How does a small helical protein get hold of a surface that is partly greasy and partly polar? The site here, on ribosomal RNA small subunit methyltransferase G from Sulfurospirillum, set leucine, alanine and tyrosine side chains among histidines, hydroxyl groups and positive charges. A binder had to cover the first kind without leaving the second short of partners. Every structure I describe was computed, and every effect on binding is a prediction, with no measurement behind it.

The target sequence was: MASFTLPISFWEHADTFATLLLRYNQTHNISGAKTKEVVLKNVEDSIYPLQFLHVSEMKRAIDVGTGAGFPGLLLALALPHVHFSLFEPIAKKSAFLHLVKSTLCLKNVEVCTHRVEKVEGFEADLISSRAVTNTKMLINLCHNFITPKTTLLFYKGEMVEEEIQGLSHCKVYQKEKRYYLIMENVDVV

The starting design, a minibinder of 67 residues, was: MTENEKFFIKFFRLFIQQMLEQIEERLRKGEASVEDIEELIENKLKEFLKILESFIEEEEEEEEEEQ

Co-folded model of the target and the binder:
Amino acid sequence: MASFTLPISFWEHADTFATLLLRYNQTHNISGAKTKEVVLKNVEDSIYPLQFLHVSEMKRAIDVGTGAGFPGLLLALALPHVHFSLFEPIAKKSAFLHLVKSTLCLKNVEVCTHRVEKVEGFEADLISSRAVTNTKMLINLCHNFITPKTTLLFYKGEMVEEEIQGLSHCKVYQKEKRYYLIMENVDVV
Amino acid sequence: MTENEKFFIKFFRLFIQQMLEQIEERLRKGEASVEDIEELIENKLKEFLKILESFIEEEEEEEEEEQ
């Protein structure tokens, strides 16, 4: 039985997001996606692992290295009752996130143009990232947000098994060439 | 004009264009009060100011790294 249901507005918002991304990309090259079909496939990828999480009690989340919005902005569209702080230190990319937030009137999104390790943290229920940073390094960068109740959701490629050697509480789910790493009870202190 | 200034001007045009399109759509449909339009504008401007702040902060960080 699924643990959550997508909001009725999700795909309408995702379509608007894709339209804005393609328009913005024509002049600013913030993403390699050239068609709405490719963008929407990345939208599906972003929300796919939500079926493996228990999200009903979550309140606060962060996304690290959000870039053009993946996965954090799309997760925020899917989970309107969870407040997402999207960390993207590159102003060109975070400007796009602000454009989407204001266009869709997203009240559960804060865009943070800062490196995650340089800010005072808070207790996060979910930490998501599709950043290319090595898993162990990414965990360390997020230390100010991790508690025993924190769930980590990292979007990885084929090297995920090598990156998690020596780590406990890892679950890896695969769809095609994407690997979804879910970690709970992470000990970083 | 620097590359950052060219980027900002192009982004600013897009941001304003999106705001105007949203206002025009609401007025065309007859779905907006004056208060609704004022709220839309206020929200857009608040986000725009945050964008300006992020460019200023990025510039300061680059200067610190180059010392």

The binder laid two helices across the site. The first brought Phe7, Phe11, Leu14 and Phe15 to the region around the target's Tyr24 and Leu99. The second ran along the target's helix from Ala91 to Thr103. A script chose the mutations, and each step was compared with the best design so far, which I will call the baseline.

The first step, Lys50 to Glu, gave a large loss in predicted affinity. This lysine, on the binder's second helix, had rested against the target's His98, and with glutamate the binder could no longer be placed reliably. Perhaps another negative charge was unwelcome beside the binder's own Glu47, but there were no dependable contacts to check that against.

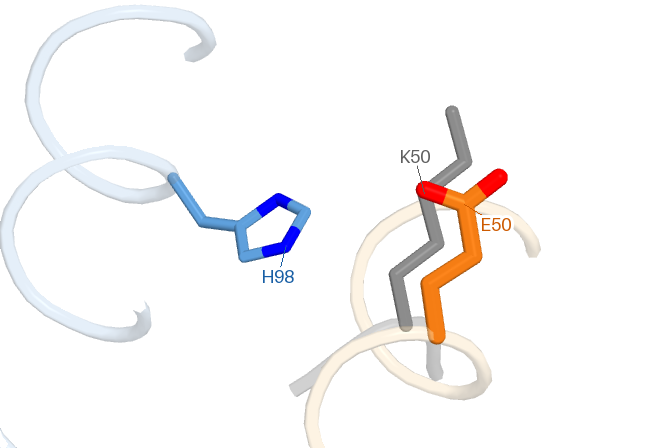
Lys50 to Glu near the target's His98, with the old side chain gray, the new one orange and target residues blue. These views use one predicted model apiece and draw its polar contacts as dashes; the text counts only contacts that most of the models share.

Next, Ser54 to Ala raised predicted binding. Both side chains, a turn further along that helix, touched the target's Thr113, so the contacts alone did not explain the gain. Alanine favors helices and has no hydroxyl to strip of water, and either property may have helped. Ala54 joined the baseline.

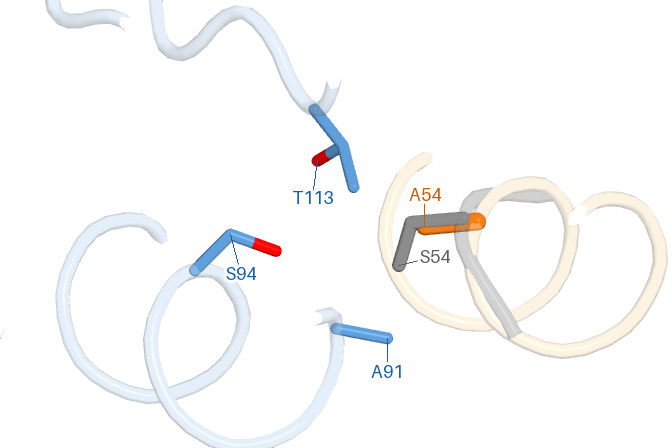
Ser54 to Ala, with the target's Ala91, Ser94 and Thr113.

Glu47 to Gln made modelled binding much weaker. From the second helix, the glutamate had formed a hydrogen bond to the target's His98 and a salt bridge to Lys101, while also touching Ser102. With glutamine, no trustworthy complex emerged. The two side chains are nearly the same shape, which suggested that the negative charge mattered.

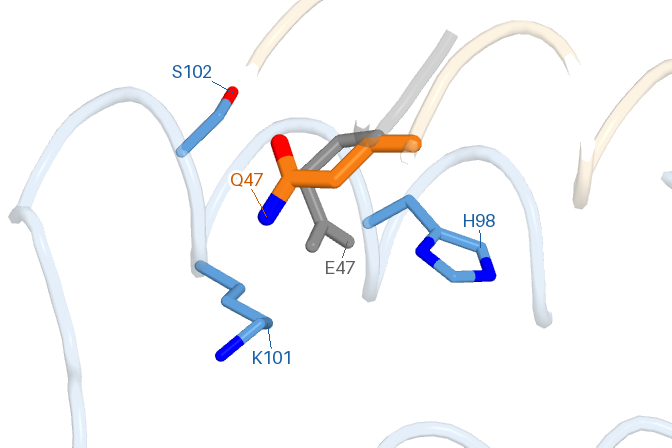
Glu47 to Gln, with the target's His98, Lys101 and Ser102.

Lys10 to Met, on the first helix, was predicted to leave the binder holding the target less tightly. In the baseline the lysine only grazed the target's His28. Methionine settled against Thr27 instead, and the binder's Gln18 lost its hydrogen bond to the target's Arg23. A new nonpolar contact was apparently poor compensation for a charged side chain at this edge.

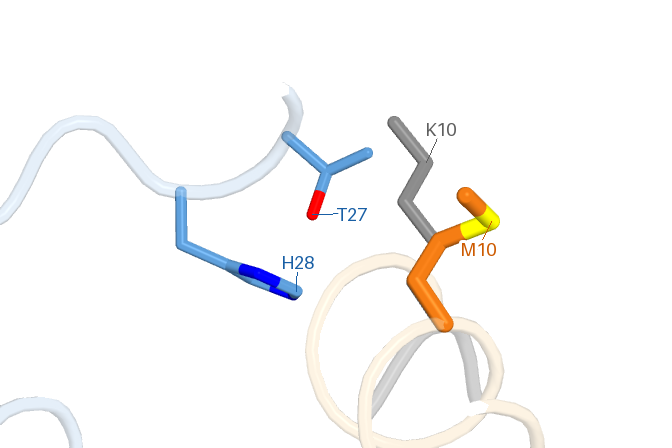
Lys10 to Met, with the target's Thr27 and His28.

With Lys44 to Leu, computed engagement of the target was reduced. The lysine, on the second helix, had made hydrogen bonds to the target's Ser102 and Thr103. Leucine could make neither and scarcely reached Ser102, so it seemed to give up the polar contacts without covering any surface in return.

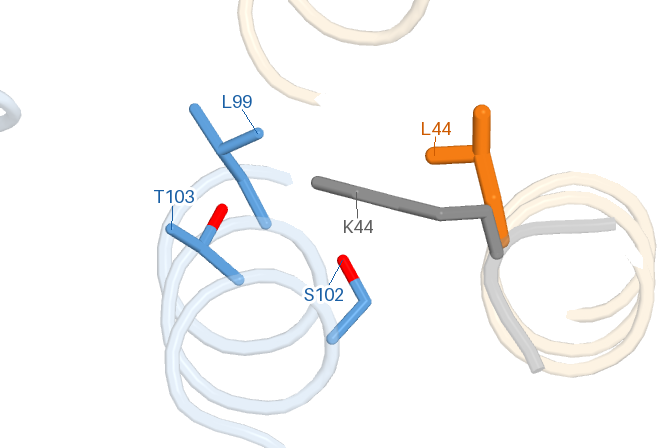
Lys44 to Leu, with the target's Leu99, Ser102 and Thr103.

Glu66 to Lys brought no real change in predicted affinity. Neither residue, out near the binder's C-terminus, kept a lasting contact with the target, which is presumably why even a charge reversal went unnoticed. The baseline kept its glutamate.

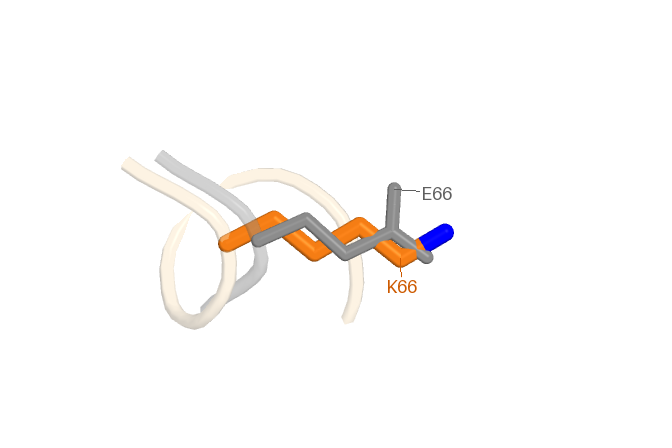
Glu66 to Lys, with no target residue near enough to be drawn.

Then Phe11 to Trp sharply lowered predicted binding. The phenylalanine, on the first helix, had nestled among the target's Tyr24, Ala95 and Leu99. With tryptophan, the binder found no convincing position. My inference is that the larger ring system did not fit this enclosed space.

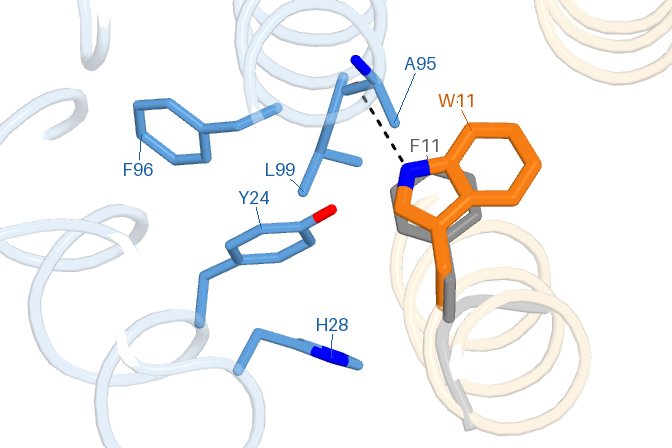
Phe11 to Trp, with the target's Tyr24, His28, Ala95, Phe96 and Leu99.

Lys10 to Arg made modelled binding no different to speak of. Where lysine had brushed the target's His28, arginine brushed both His28 and Thr27. Set beside the methionine result, this suggested that a positive, water-loving side chain suited the position better than a closer nonpolar contact did. Lys10 stayed.

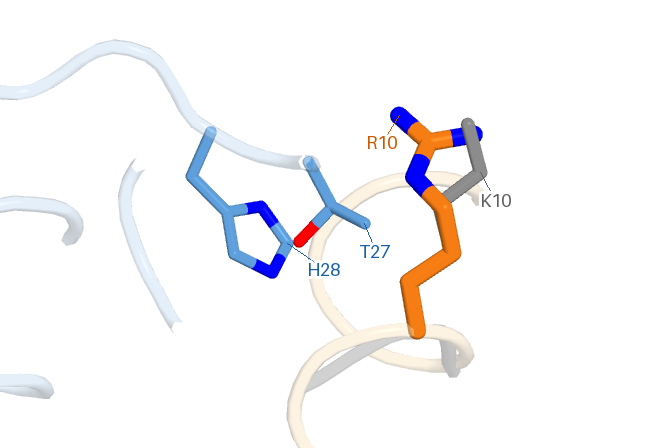
Lys10 to Arg, with the target's Thr27 and His28.

Lys44 to Tyr was expected to leave the binder gripping the target more tightly. Tyrosine lay against both Ser102 and Thr103 of the target and kept a hydrogen bond to Thr103. There were costs elsewhere: the binder's Phe11 lost touch with Leu99, its Glu47 with Ser102, and its Gln22 gave up a hydrogen bond to the Thr103 backbone. Even so, the broad ring seemed to cover surface that leucine had missed, and Tyr44 entered the baseline.

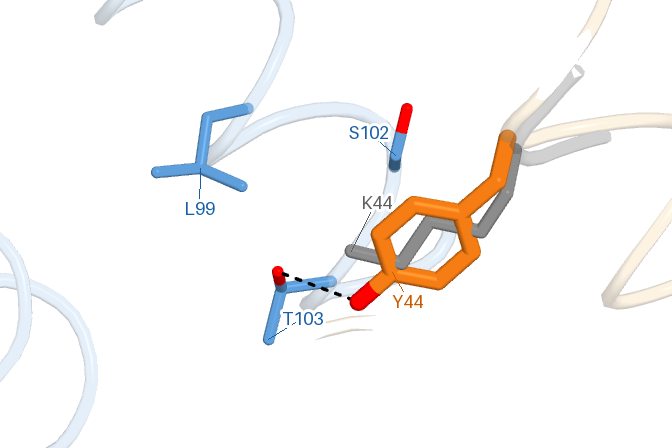
Lys44 to Tyr, with the target's Leu99, Ser102 and Thr103.

After Gln18 to Val, computed engagement improved. The glutamine, on the first helix, had touched the target's Leu20, Leu99 and Thr103 and made a hydrogen bond to Arg23. Valine kept only the two leucines. Why might fewer contacts be better? Burying an amide against leucines costs it its water, and a compact hydrocarbon plausibly suited them enough to outweigh the lost bond. Val18 was carried forward.

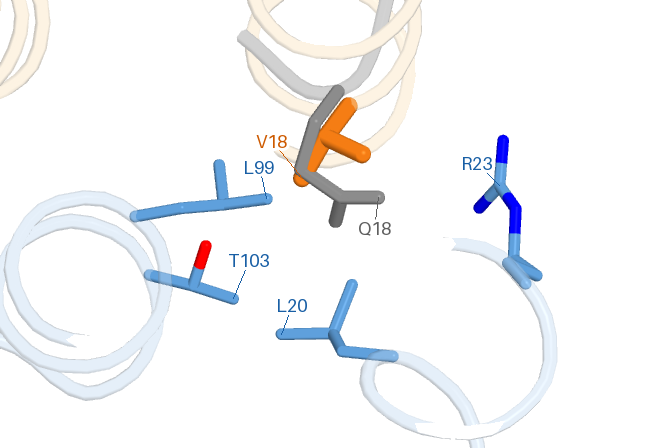
Gln18 to Val, with the target's Leu20, Arg23, Leu99 and Thr103.

Gln22 to Asn, a turn further along, produced essentially no change in predicted affinity. Glutamine had leaned on the target's Thr103, whereas the shorter asparagine made a hydrogen bond to that residue's backbone. One modest contact seemed to be worth about as much as the other, and the baseline stood.

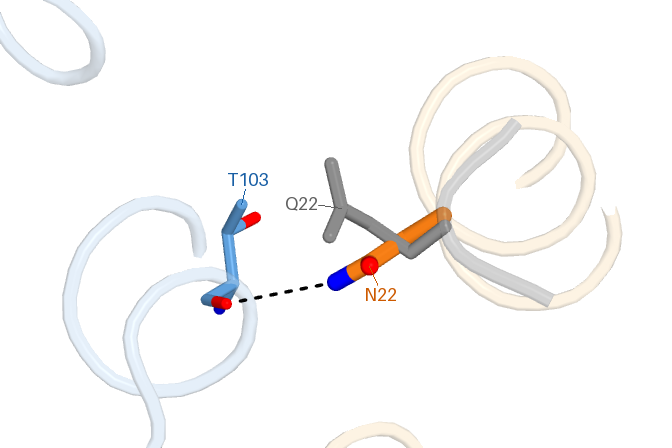
Gln22 to Asn beside the target's Thr103.

Lys50 to His kept modelled binding about steady. Histidine rested on the target's His98, as lysine had. Since it is mostly neutral, a positive charge did not appear essential here, and the earlier trouble with glutamate more likely came from adding a negative one. Lys50 was retained.

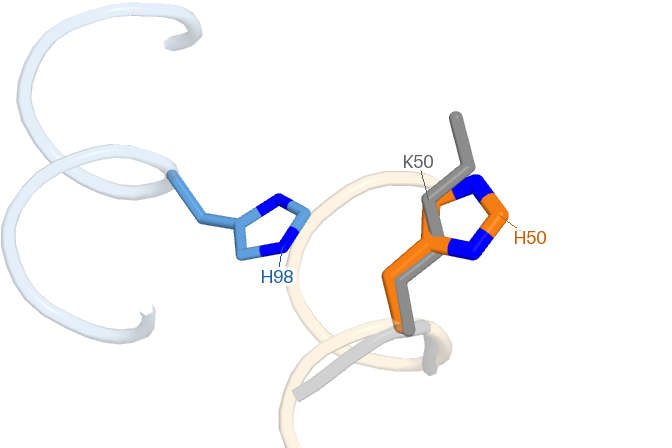
Lys50 to His beside the target's His98.

Tyr44 to Phe made predicted binding neither clearly stronger nor weaker. Removing the hydroxyl removed the hydrogen bond to the target's Thr103, but the ring still covered Ser102 and Thr103. That pointed to the aromatic surface as the main source of tyrosine's advantage. The baseline kept Tyr44.

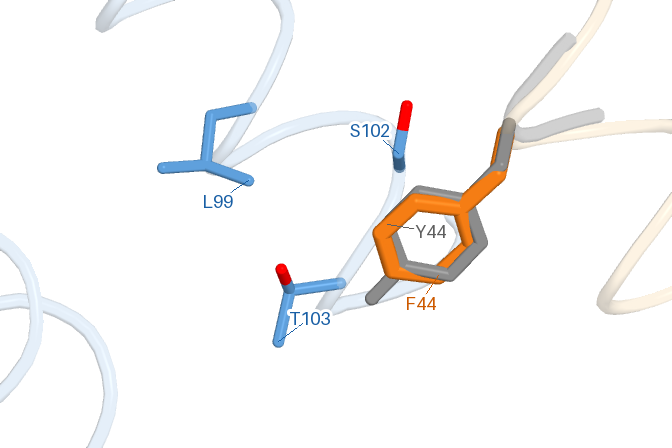
Tyr44 to Phe, with the target's Leu99, Ser102 and Thr103.

Glu47 to Val left the binder, by prediction, holding on far less tightly. Valine still touched the target's His98, but the hydrogen bond to it was gone, as was the salt bridge to Lys101. The binder's Tyr44 also came away from Thr103, its Ala54 from Thr113, and its Glu39 from a salt bridge with Lys107. The glutamate seemed to have been seating much of the second helix.

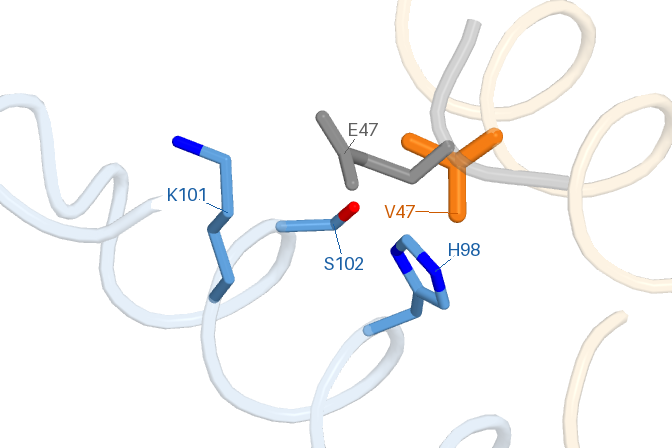
Glu47 to Val, with the target's His98, Lys101 and Ser102.

For Gln22 to Lys, computed engagement was comparable to the baseline. Lysine made only glancing contact with the target's Thr103, where glutamine had sat more closely. With asparagine also tolerated, this position appeared indifferent among the polar side chains tried, and Gln22 remained.

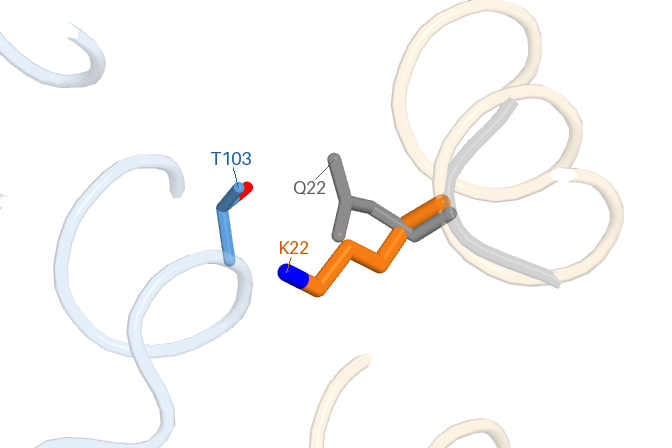
Gln22 to Lys beside the target's Thr103.

Phe11 to Val showed little change in predicted affinity. Valine kept the contact with the target's Tyr24 and gave up Ala95. Around it the interface rearranged: the binder's Lys10 settled on His28 and its Phe15 on His98, while Phe7 left Tyr24, Phe55 left Lys92, and Glu58 lost its hydrogen bond to the Ala91 backbone. The site could apparently adjust to a smaller residue more readily than to a larger one. Phe11 stayed in place.

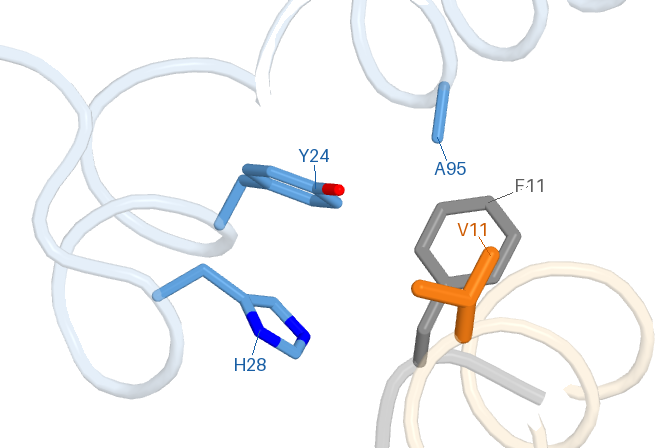
Phe11 to Val, with the target's Tyr24, His28 and Ala95.

Glu47 to Leu lowered modelled binding severely. Leucine touched the target's His98 but offered no polar partner to it or to Lys101. The binder's Phe15 also lost Leu99, its Tyr44 lost Thr103, and its Glu58 no longer bonded to Ala91. A longer hydrocarbon than valine was evidently still no substitute for a carboxylate.

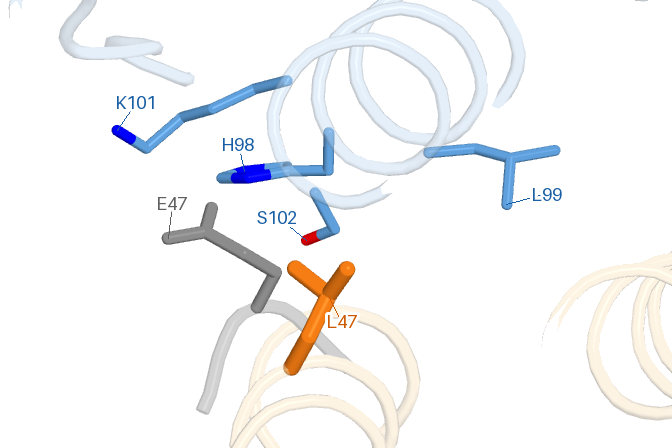
Glu47 to Leu, with the target's His98, Leu99, Lys101 and Ser102.

Glu47 to Trp made predicted binding far weaker. Tryptophan reached both His98 and Lys101 on the target, yet formed neither the hydrogen bond nor the salt bridge. Again the binder's Tyr44 slipped off Thr103 and its Glu58 lost the bond to Ala91. Touching the same residues, it seemed, was not enough without complementing their chemistry.

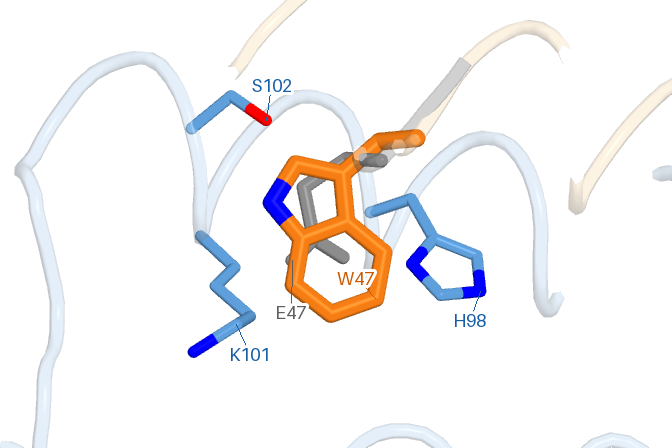
Glu47 to Trp, with the target's His98, Lys101 and Ser102.

The best design overall therefore carried Ser54 to Ala, Lys44 to Tyr and Gln18 to Val. It was predicted to bind far better than the starting design, with a confidently modelled interface.

Its sequence was: MTENEKFFIKFFRLFIQVMLEQIEERLRKGEASVEDIEELIENYLKEFLKILEAFIEEEEEEEEEEQ

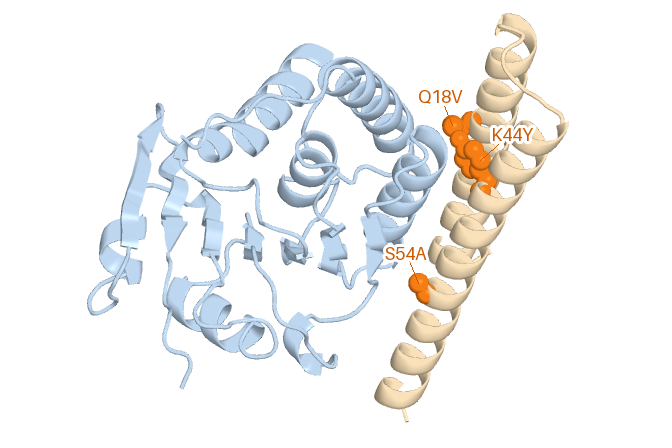
The whole final complex, with the target pale blue, the binder pale orange and the side chains that differ from the start as orange spheres.

So what did this target want from a binder? Above all, the predictions favored glutamate at binder position 47, paired with the target's His98 and Lys101. They also favored an aromatic ring at 44 over Ser102 and Thr103, a compact nonpolar residue at 18 against Leu20 and Leu99, and alanine at 54 beside Thr113. Position 11, facing Tyr24, accepted phenylalanine or valine. Position 50 took lysine or histidine, position 10 preferred a positive charge, and positions 22 and 66 tolerated what was tried.

The binder's Phe7, Leu14, Phe15, Ile51 and Phe55 supplied further nonpolar contact, with salt bridges from Glu21 and Glu39 and a hydrogen bond from Glu58, though none of these was tested by mutation. The choices to avoid, by these predictions, were methionine at 10, leucine at 44 and, far more so, tryptophan at 11, glutamate at 50 and any loss of the carboxylate at 47.